# Side-chain substitutions in a minibinder modeled against KCNAB2

The starting design is a 68-residue minibinder that lays its first strand across a surface formed mostly by loops of the target, KCNAB2 from Branchiostoma.

Target sequence: MADTTEYRFLGGSGLKVSSICLGALTFGEWALFPGQCDEAASHAILDRYVELGGNFIDTADNYAGGKSEEIIGTWLAKQEREKLVVATKVRLSTGKGINRVGLSRHHIMQSIDDSLRRLRTDYVDLYQIHLWDKAVPIEETLSALNDLVRAGKVRYLGASNVTGWQLQKIVDLSKSMGLNKWISLQANYNLLSRGIEWELTDVCREEGIGIIPWSPLTGGLLTGKYKREGDPPEGTRTA

Starting design: SFNFSKIISFSLELDEDDNLIVTAIAEKDGEEQFIEFLLPPDDQDLNDPDGVTVRYEEDGEEKEERLS

Structure prediction before any mutation:
């Protein structure tokens, strides 16, 4: 059976990822979003995605109160870990407590360990800020995230839901502080402002940051709606 | 009433007052529809519906509910 998934380097890094990233937002029941995928359905989606040649799975610490990561973790424990690229995120509230939210060193250091526990792995390939934190000096955030890379808990860094100036600031300060380069920006065209989109594209091009094509394709993969190398059907969009 | 399933995607942003605005696409009756959640600065836990305001459309009318 021919592999229909193409692979590319993620940004200016040596990390090779399938052209379509599997988003795990729908894995697990949320209090606000009933009717999501239970563990069995989520594992079936993961199995199908890998059968099609996918290697790039994205979740977040707050998805379904941590259930998304837990569901991936039970599946991941049965896989050849080194063949997969697992991404997660930090920023949003993960529970009660005044320090269980944001991009402080305190929250980041706790959240990565919680994510690794839920995912049942000793490292993630890509760790992303879910969105900006106006209350925390970005230098603190950058320093904490780089310490995780040096500790071997995280291999690459990326951003999500940031503006062009915020992404440029991350890039410039990482350079001036001698820290690891950030390699990705996760974008969802359906819900992003078009004005922000133009500026972000320019920053990504200039700075060698790969745009992660977060796919709303989980149902389509199961039904065969996306037939070739993850091309979305006409009209699924990016509206 | 607020009766949606299967979230397809969402985006996050902070407004001028630091409310977390979550704009999601979800299914209702087999159709995709936008839902907007507003979470105030002192309680931005997406997994706790208490105090969340939700906005959506039903039968051509915009609806707003406070979850508790």
């Amino acid at each position: 059976m021919a592999d229909t998934t193409e692979y590319r380097f993620l940004g200016g890094s040596g990390l090779k990822v399938s052209s379509i990233c599997l988003g795990a937002l729908t894995f697990g029941e949320w209090a606000l979003f009933p009717g999501q995928c239970d563990e069995a359905a989520s594992h079936a989606i993961l199995d199908r995605y890998v059968e099609l040649g996918g290697n790039f799975i994205d979740t977040a610490d707050n998805y379904a109160g941590g259930k998304s990561e837990e569901i991936i973790g039970t599946w991941l424990a049965k896989q050849e870990r080194e063949k997969l690229v697992v991404a997660t995120k930090v920023r949003l509230s993960t529970g009660k407590g005044i320090n269980r939210v944001g991009l402080s060193r305190h929250h980041i250091m706790q959240s990565i360990d919680d994510s690794l526990r839920r995912l049942r792995t000793d490292y993630v390939d890509l760790y992303q800020i879910h969105l900006w934190d106006k209350a925390v000096p970005i230098e603190e955030t950058l320093s904490a995230l780089n310490d995780l890379v040096r500790a071997g808990k995280v291999r690459y860094l990326g951003a999500s839901n940031v503006t062009g100036w915020q992404l440029q600031k991350i890039v410039d300060l990482s350079k001036s502080m001698g820290l690891n380069k950030w390699i990705s920006l996760q974008a969802n065209y359906n819900l992003l402002s078009r004005g922000i989109e133009w500026e972000l594209t320019d920053v990504c091009r200039e700075e060698g940051i790969g745009i992660i094509p977060w796919s709303p394709l989980t149902g389509g993969l199961l039904t065969g709606k996306y037939k070739r190398e993850g091309d979305p059907p006409e009209g699924t969009r990016t509206a | 009433s607020f009766n949606f399933s299967k979230i397809i995607s969402f985006s996050l942003e902070l407004d001028e007052d630091d409310n977390l605005i979550v704009t999601a696409i979800a299914e209702k009756d087999g159709e995709e529809q936008f839902i907007e959640f507003l979470l105030p600065p002192d309680d931005q836990d997406l997994n706790d519906p208490d105090g969340v305001t939700v906005r959506y459309e039903e039968d051509g009318e915009e609806k707003e509910e406070r979850l508790s």

Along that strand, binder Ile7 and Phe10 meet a hydrophobic group comprising target Leu25, Trp30, Phe33 and Tyr63, while binder Leu12 rests against target Leu92, His130 and Leu131. Further along, binder Asp18 pairs with target Lys134, and a binder loop carrying Leu46, Asn47 and Pro49 supplies additional contacts.

All structures and binding effects described here are computed, and none has been checked by experiment. Each candidate is made from, and compared with, the best design so far, called the reference. Substitutions always refer to the binder.

1. P49A replaces a loop proline lying against target Ala31 and Leu32. Predicted binding is essentially unchanged, and the starting design remains the reference. Alanine keeps the contact with Leu32 and loses Ala31, suggesting that the proline ring contributes little.

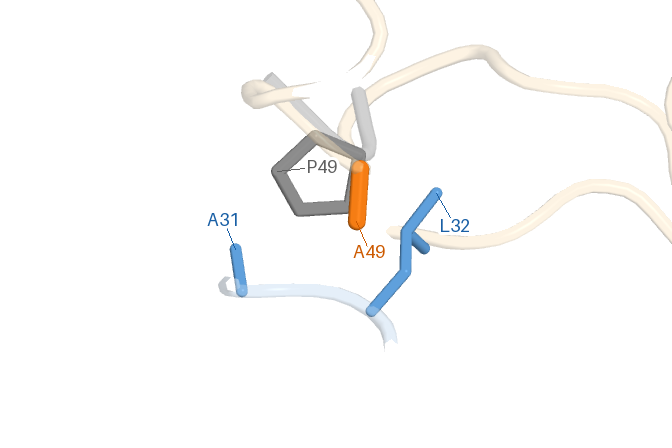
P49A beside target Ala31 and Leu32, with the old side chain in gray, the new one in orange and target residues in blue. Throughout, dashed lines are the polar contacts of just the one model drawn; some don't hold up in repeat predictions, and the text doesn't count them.

2. L20W enlarges a second-strand leucine that only grazes target Leu92 and Leu131. The candidate is predicted to bind more weakly and is set aside. It cannot be placed reliably on the target, so its contacts are unknown, but the indole may be too bulky for this space.

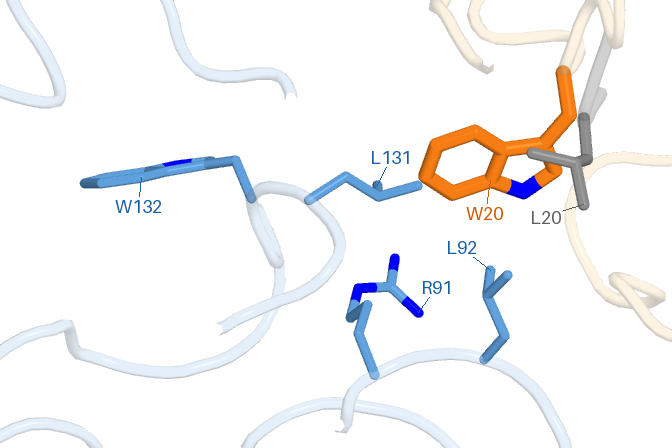
L20W with target Arg91, Leu92, Leu131 and Trp132.

3. F4Y, F10Y, E13S and L14E alter the first strand and the loop before it. Phe10 touches target Leu25, Trp30 and Tyr63, Leu14 touches target Leu131, and Phe4 and Glu13 have no consistent partner. Predicted binding is much stronger, and this candidate becomes the reference. Glu14 forms a salt bridge with target Arg91 while staying against Leu131, which Ser13 also brushes. Tyr4 contacts target Pro34 and hydrogen-bonds to the Leu32 backbone. Tyr10 lies against target Leu25 and Phe33, with a backbone hydrogen bond to Asn188. Adding polar interactions while retaining nonpolar contact plausibly explains the gain, although no single substitution can be credited.

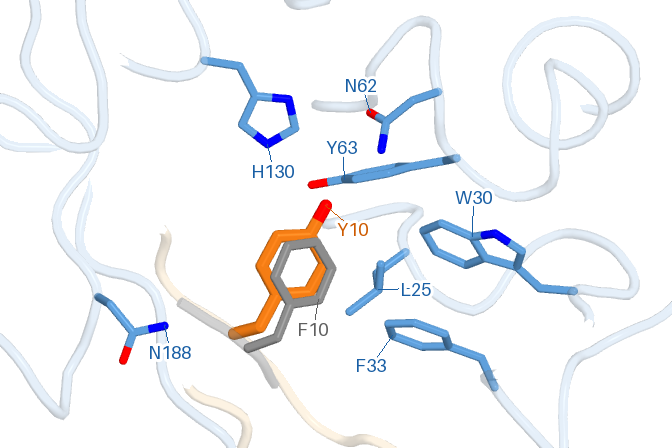
F10Y among target Leu25, Trp30, Phe33, Asn62, Tyr63, His130 and Asn188.

4. The next candidate combines K6R, L12M, E14S and E31K. Leu12 contacts target Leu92, His130, Leu131 and Asn161, and Glu14 pairs with target Arg91. Lys6 skims target Pro34, while Glu31 has no stable contact. The combination is computed to be strongly unfavorable and is dropped. Met12 retains only Leu92 and Leu131, Ser14 cannot make the salt bridge, and binder Asn47 loses its hydrogen bond to target Gly65. The losses at positions 12 and 14 are the likeliest causes, since contacts at 6 and 31 do not change.

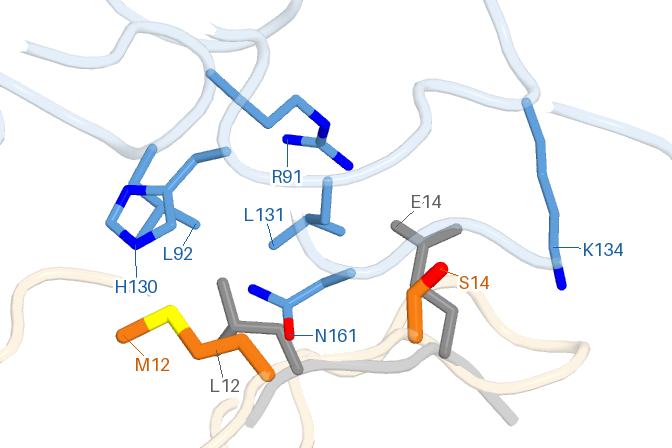
L12M and E14S with target Arg91, Leu92, His130, Leu131, Lys134 and Asn161.

5. Y4A and Y10F are made together with F34P and P49K. The tyrosines hold the contacts described for candidate 3, third-strand Phe34 lightly touches target Asn190, and Pro49 meets target Ala31. Predicted binding is weaker, so the reference stands. Ala4 and Pro34 make no steady contact, and Lys49 makes only faint ones. Phe10 returns to its original partners without the backbone bond to target Asn188. Lost hydrogen bonds may be responsible, but a proline could also disturb the binder's sheet.

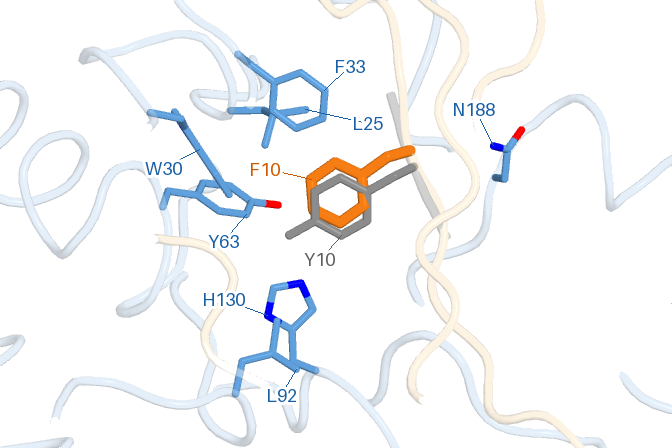
Y10F among target Leu25, Trp30, Phe33, Tyr63 and Asn188.

6. I7T, S11P, D18V and Q44Y affect Ile7, which rests on target Phe33, and Asp18, the partner of target Lys134. Ser11 grazes target Asn161 and Asn188, and Gln44 grazes target Ser93. This candidate is predicted to bind far more weakly and is discarded. No dependable binding arrangement emerges. Valine cannot form the salt bridge, threonine offers less hydrophobic surface, and proline may distort the main contact strand.

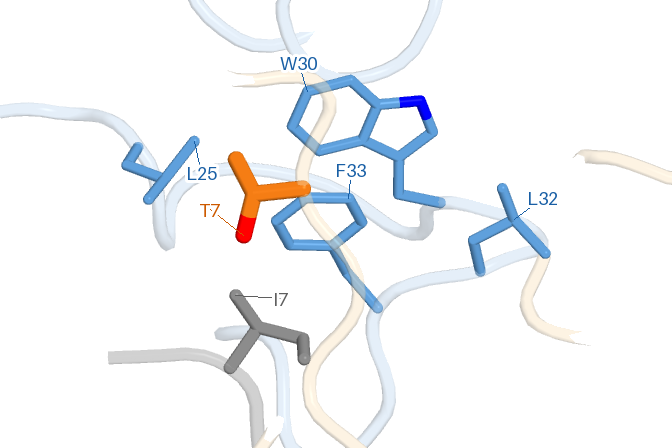
I7T, overlaid on the reference pose, near target Leu25, Trp30, Leu32 and Phe33.

7. E27K reverses the charge of a second-strand residue with no persistent target contact. Predicted binding stays about the same, and the reference is kept. Lysine finds no partner either, consistent with a position outside the interface.

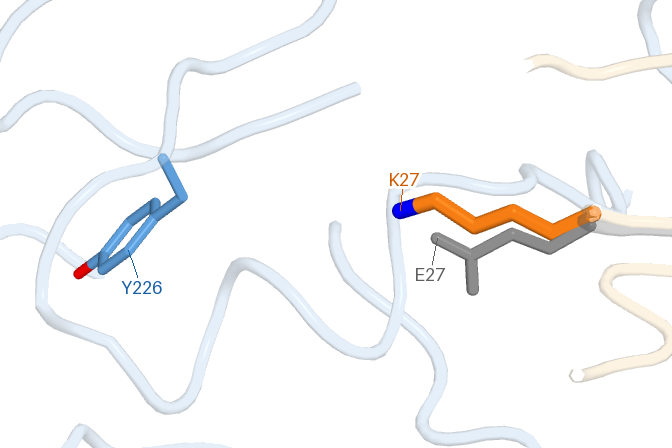
E27K and target Tyr226.

8. L12H, L20I, P49K and L67Q change four nonpolar residues. Leu12 and Leu20 share target Leu92, Pro49 touches target Ala31, and Leu67 brushes target Leu32. Predicted binding is much weaker, and none of these is retained. The model leaves the binder's position uncertain. A polar histidine may fit poorly between the target leucines around position 12, though its effect cannot be separated from the others.

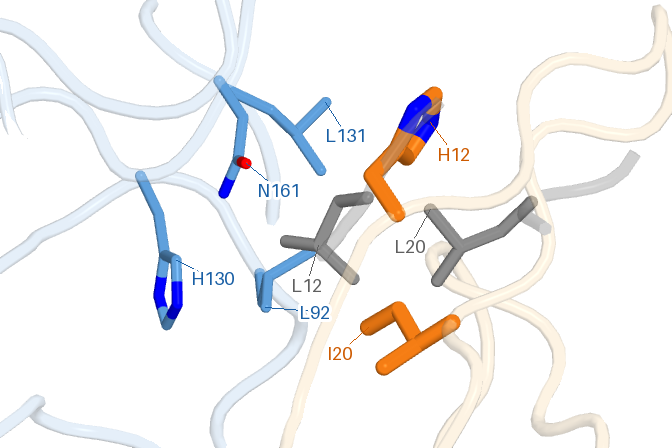
L12H and L20I with target Leu92, His130, Leu131 and Asn161.

9. E14L restores the original leucine, alongside E27A, E31H and Q44E. Glu14 pairs with target Arg91, Gln44 just reaches target Ser93, and the other two residues lack regular contacts. The set is computed to be highly unfavorable and is not adopted. With no trustworthy pose, loss of the salt bridge is only a suspected cause, particularly as the starting design binds in the model with leucine here.

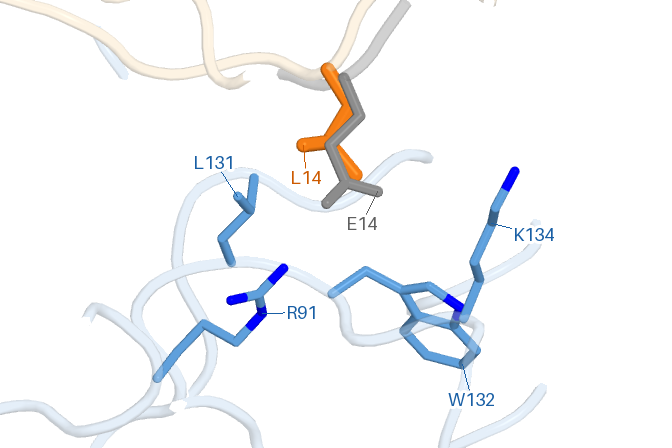
E14L near target Arg91, Leu131, Trp132 and Lys134.

10. Y4R, D15P, L20I and I25M are introduced together. Tyr4 engages target Leu32 and Pro34, Asp15 grazes target Lys134, Leu20 meets target Leu92, and Ile25 has no steady partner. The candidate is predicted to bind much more weakly, leaving the reference in place. Its placement is again unresolved. Possible causes include the lost aromatic ring, a proline in the first strand and the altered branching at position 20.

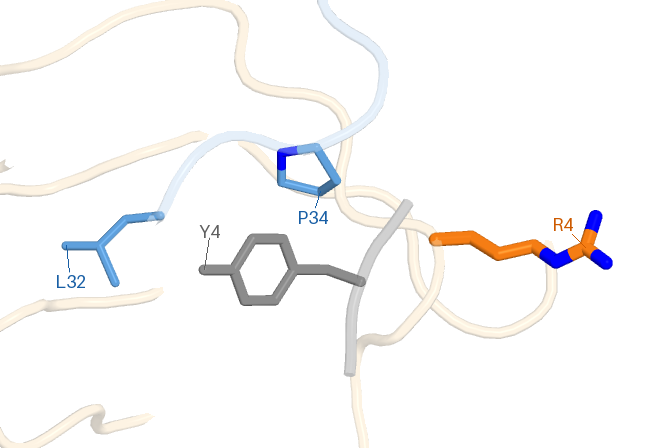
Y4R, overlaid on the reference pose, beside target Leu32 and Pro34.

11. N47S shortens a loop residue that hydrogen-bonds to the backbone of target Asn62 and Gly65. Predicted binding is weaker, so asparagine stays. Serine makes neither bond and merely brushes target Ala31. Because this substitution is made alone, it supports the inference that the reach and bonding geometry of the amide matter.

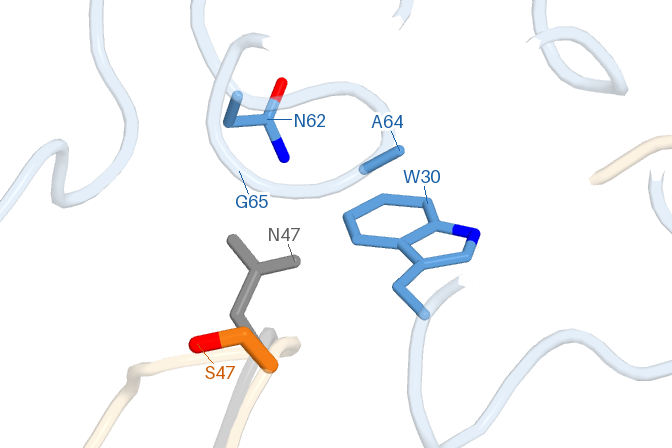
N47S with target Trp30, Asn62, Ala64 and Gly65.

12. I8W, E14A, D18E and Q33F change both salt-bridging residues, Glu14 and Asp18. Ile8 lightly contacts target Leu25 and Pro216, while Gln33 has no lasting contact. The combination is computed to be unfavorable and is not carried forward. Glu18 preserves the bridge to target Lys134, Trp8 reaches target Gly219, and Phe33 of the binder finds no partner. Ala14 loses both target Arg91 and Leu131, the most evident explanation, though not an isolated one.

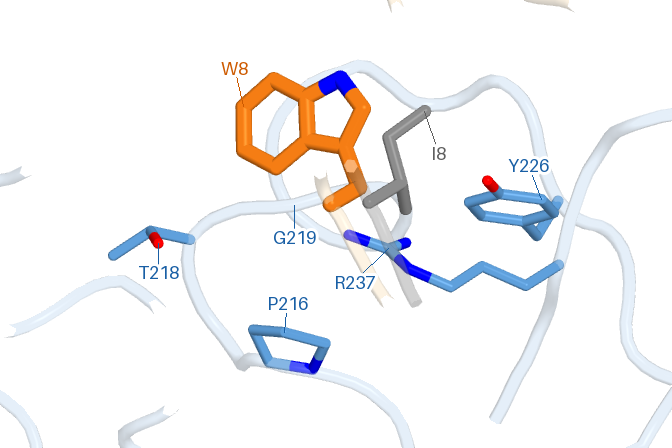
I8W near target Pro216, Thr218, Gly219, Tyr226 and Arg237.

13. K6D replaces a first-strand lysine that skims target Pro34. This candidate is predicted to bind more weakly, and lysine is retained. Aspartate makes no steady contact, while binder Phe37 gains one with target Phe33. These small shifts do not explain the result, although aspartate's low strand propensity might contribute.

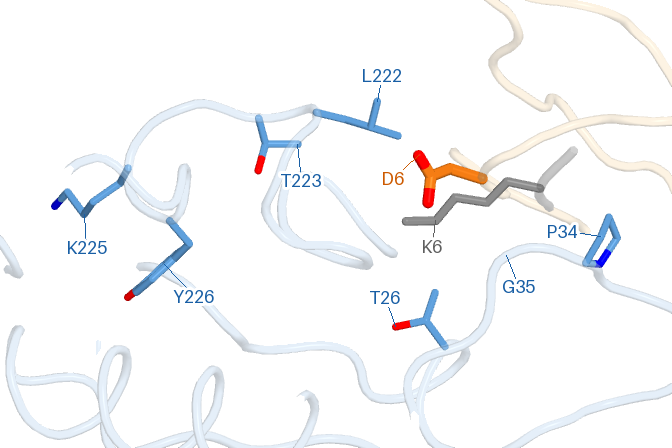
K6D near target Thr26, Pro34, Gly35 and Lys225.

14. T23R lengthens a second-strand residue that has no consistent target contact in the reference. Predicted binding is much stronger, making this the new reference. Arg23 itself only grazes target Leu191, and the larger changes occur at the binder's N-terminus. Phe2 and Tyr4 now contact target Phe33, and Ser5 forms a backbone-to-backbone hydrogen bond with target Gly35. Tyr4 gives up its earlier partners, and Tyr10 leaves Phe33. The benefit belongs to T23R but may be indirect, since its own contact hardly accounts for it.

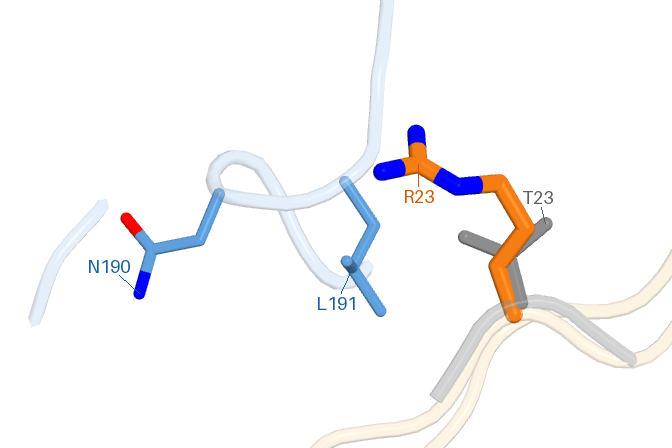
T23R beside target Asn190 and Leu191.

15. I8R, L20R, F34Y and D45N act on residues touching target Pro216, Leu92, Leu191 and, faintly, Ser93, respectively. The candidate is predicted to bind far more weakly and is set aside. No reliable pose is obtained. Placing two charged side chains at hydrophobic contacts is a plausible cause.

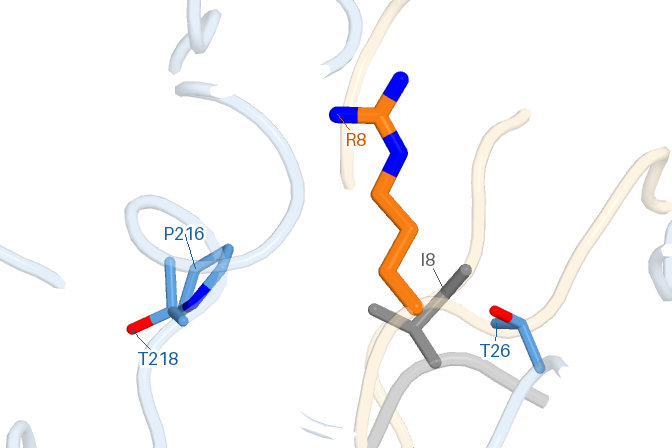
I8R near target Thr26, Pro216 and Thr218.

The best design overall is candidate 14, which carries F4Y, F10Y, E13S, L14E and T23R. It has a confidently modeled interface and is predicted to bind much more tightly than the starting design.

Final design: SFNYSKIISYSLSEDEDDNLIVRAIAEKDGEEQFIEFLLPPDDQDLNDPDGVTVRYEEDGEEKEERLS

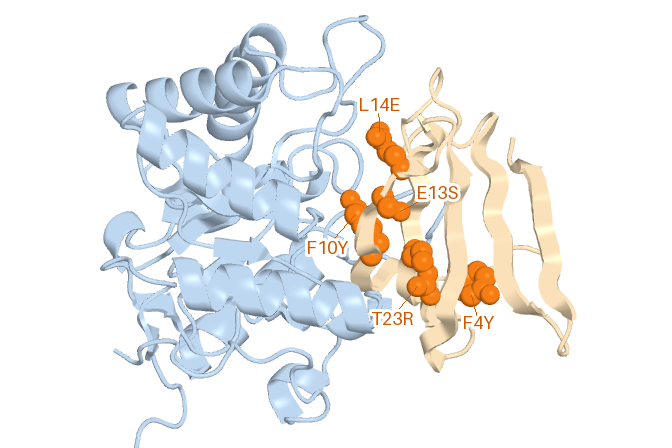
The final complex, with the target in pale blue, the binder in pale orange and side chains that differ from the start as orange spheres.

For this target, the predictions favor an intact first strand that combines hydrophobic contact with hydrogen bonding. Aromatic residues at binder positions 2 and 4, together with Ile7, cover target Phe33, and binder Ile8 meets target Pro216. In the final model, binder Tyr10 lies against target Leu25 and Tyr63 and hydrogen-bonds to Asn62 and His130. Leucines at binder positions 12 and 20 suit the patch around target Leu92, while acidic residues at 14 and 18 complement target Arg91 and Lys134. Single substitutions give the clearest support to binder Asn47, Arg23, Leu20 over tryptophan and Lys6 over aspartate, and show tolerance for alanine at 49 and lysine at 27. On the less certain evidence of combined substitutions, the predictions argue against strand prolines, polar or charged replacements at hydrophobic contacts, and removal of the acid at position 14.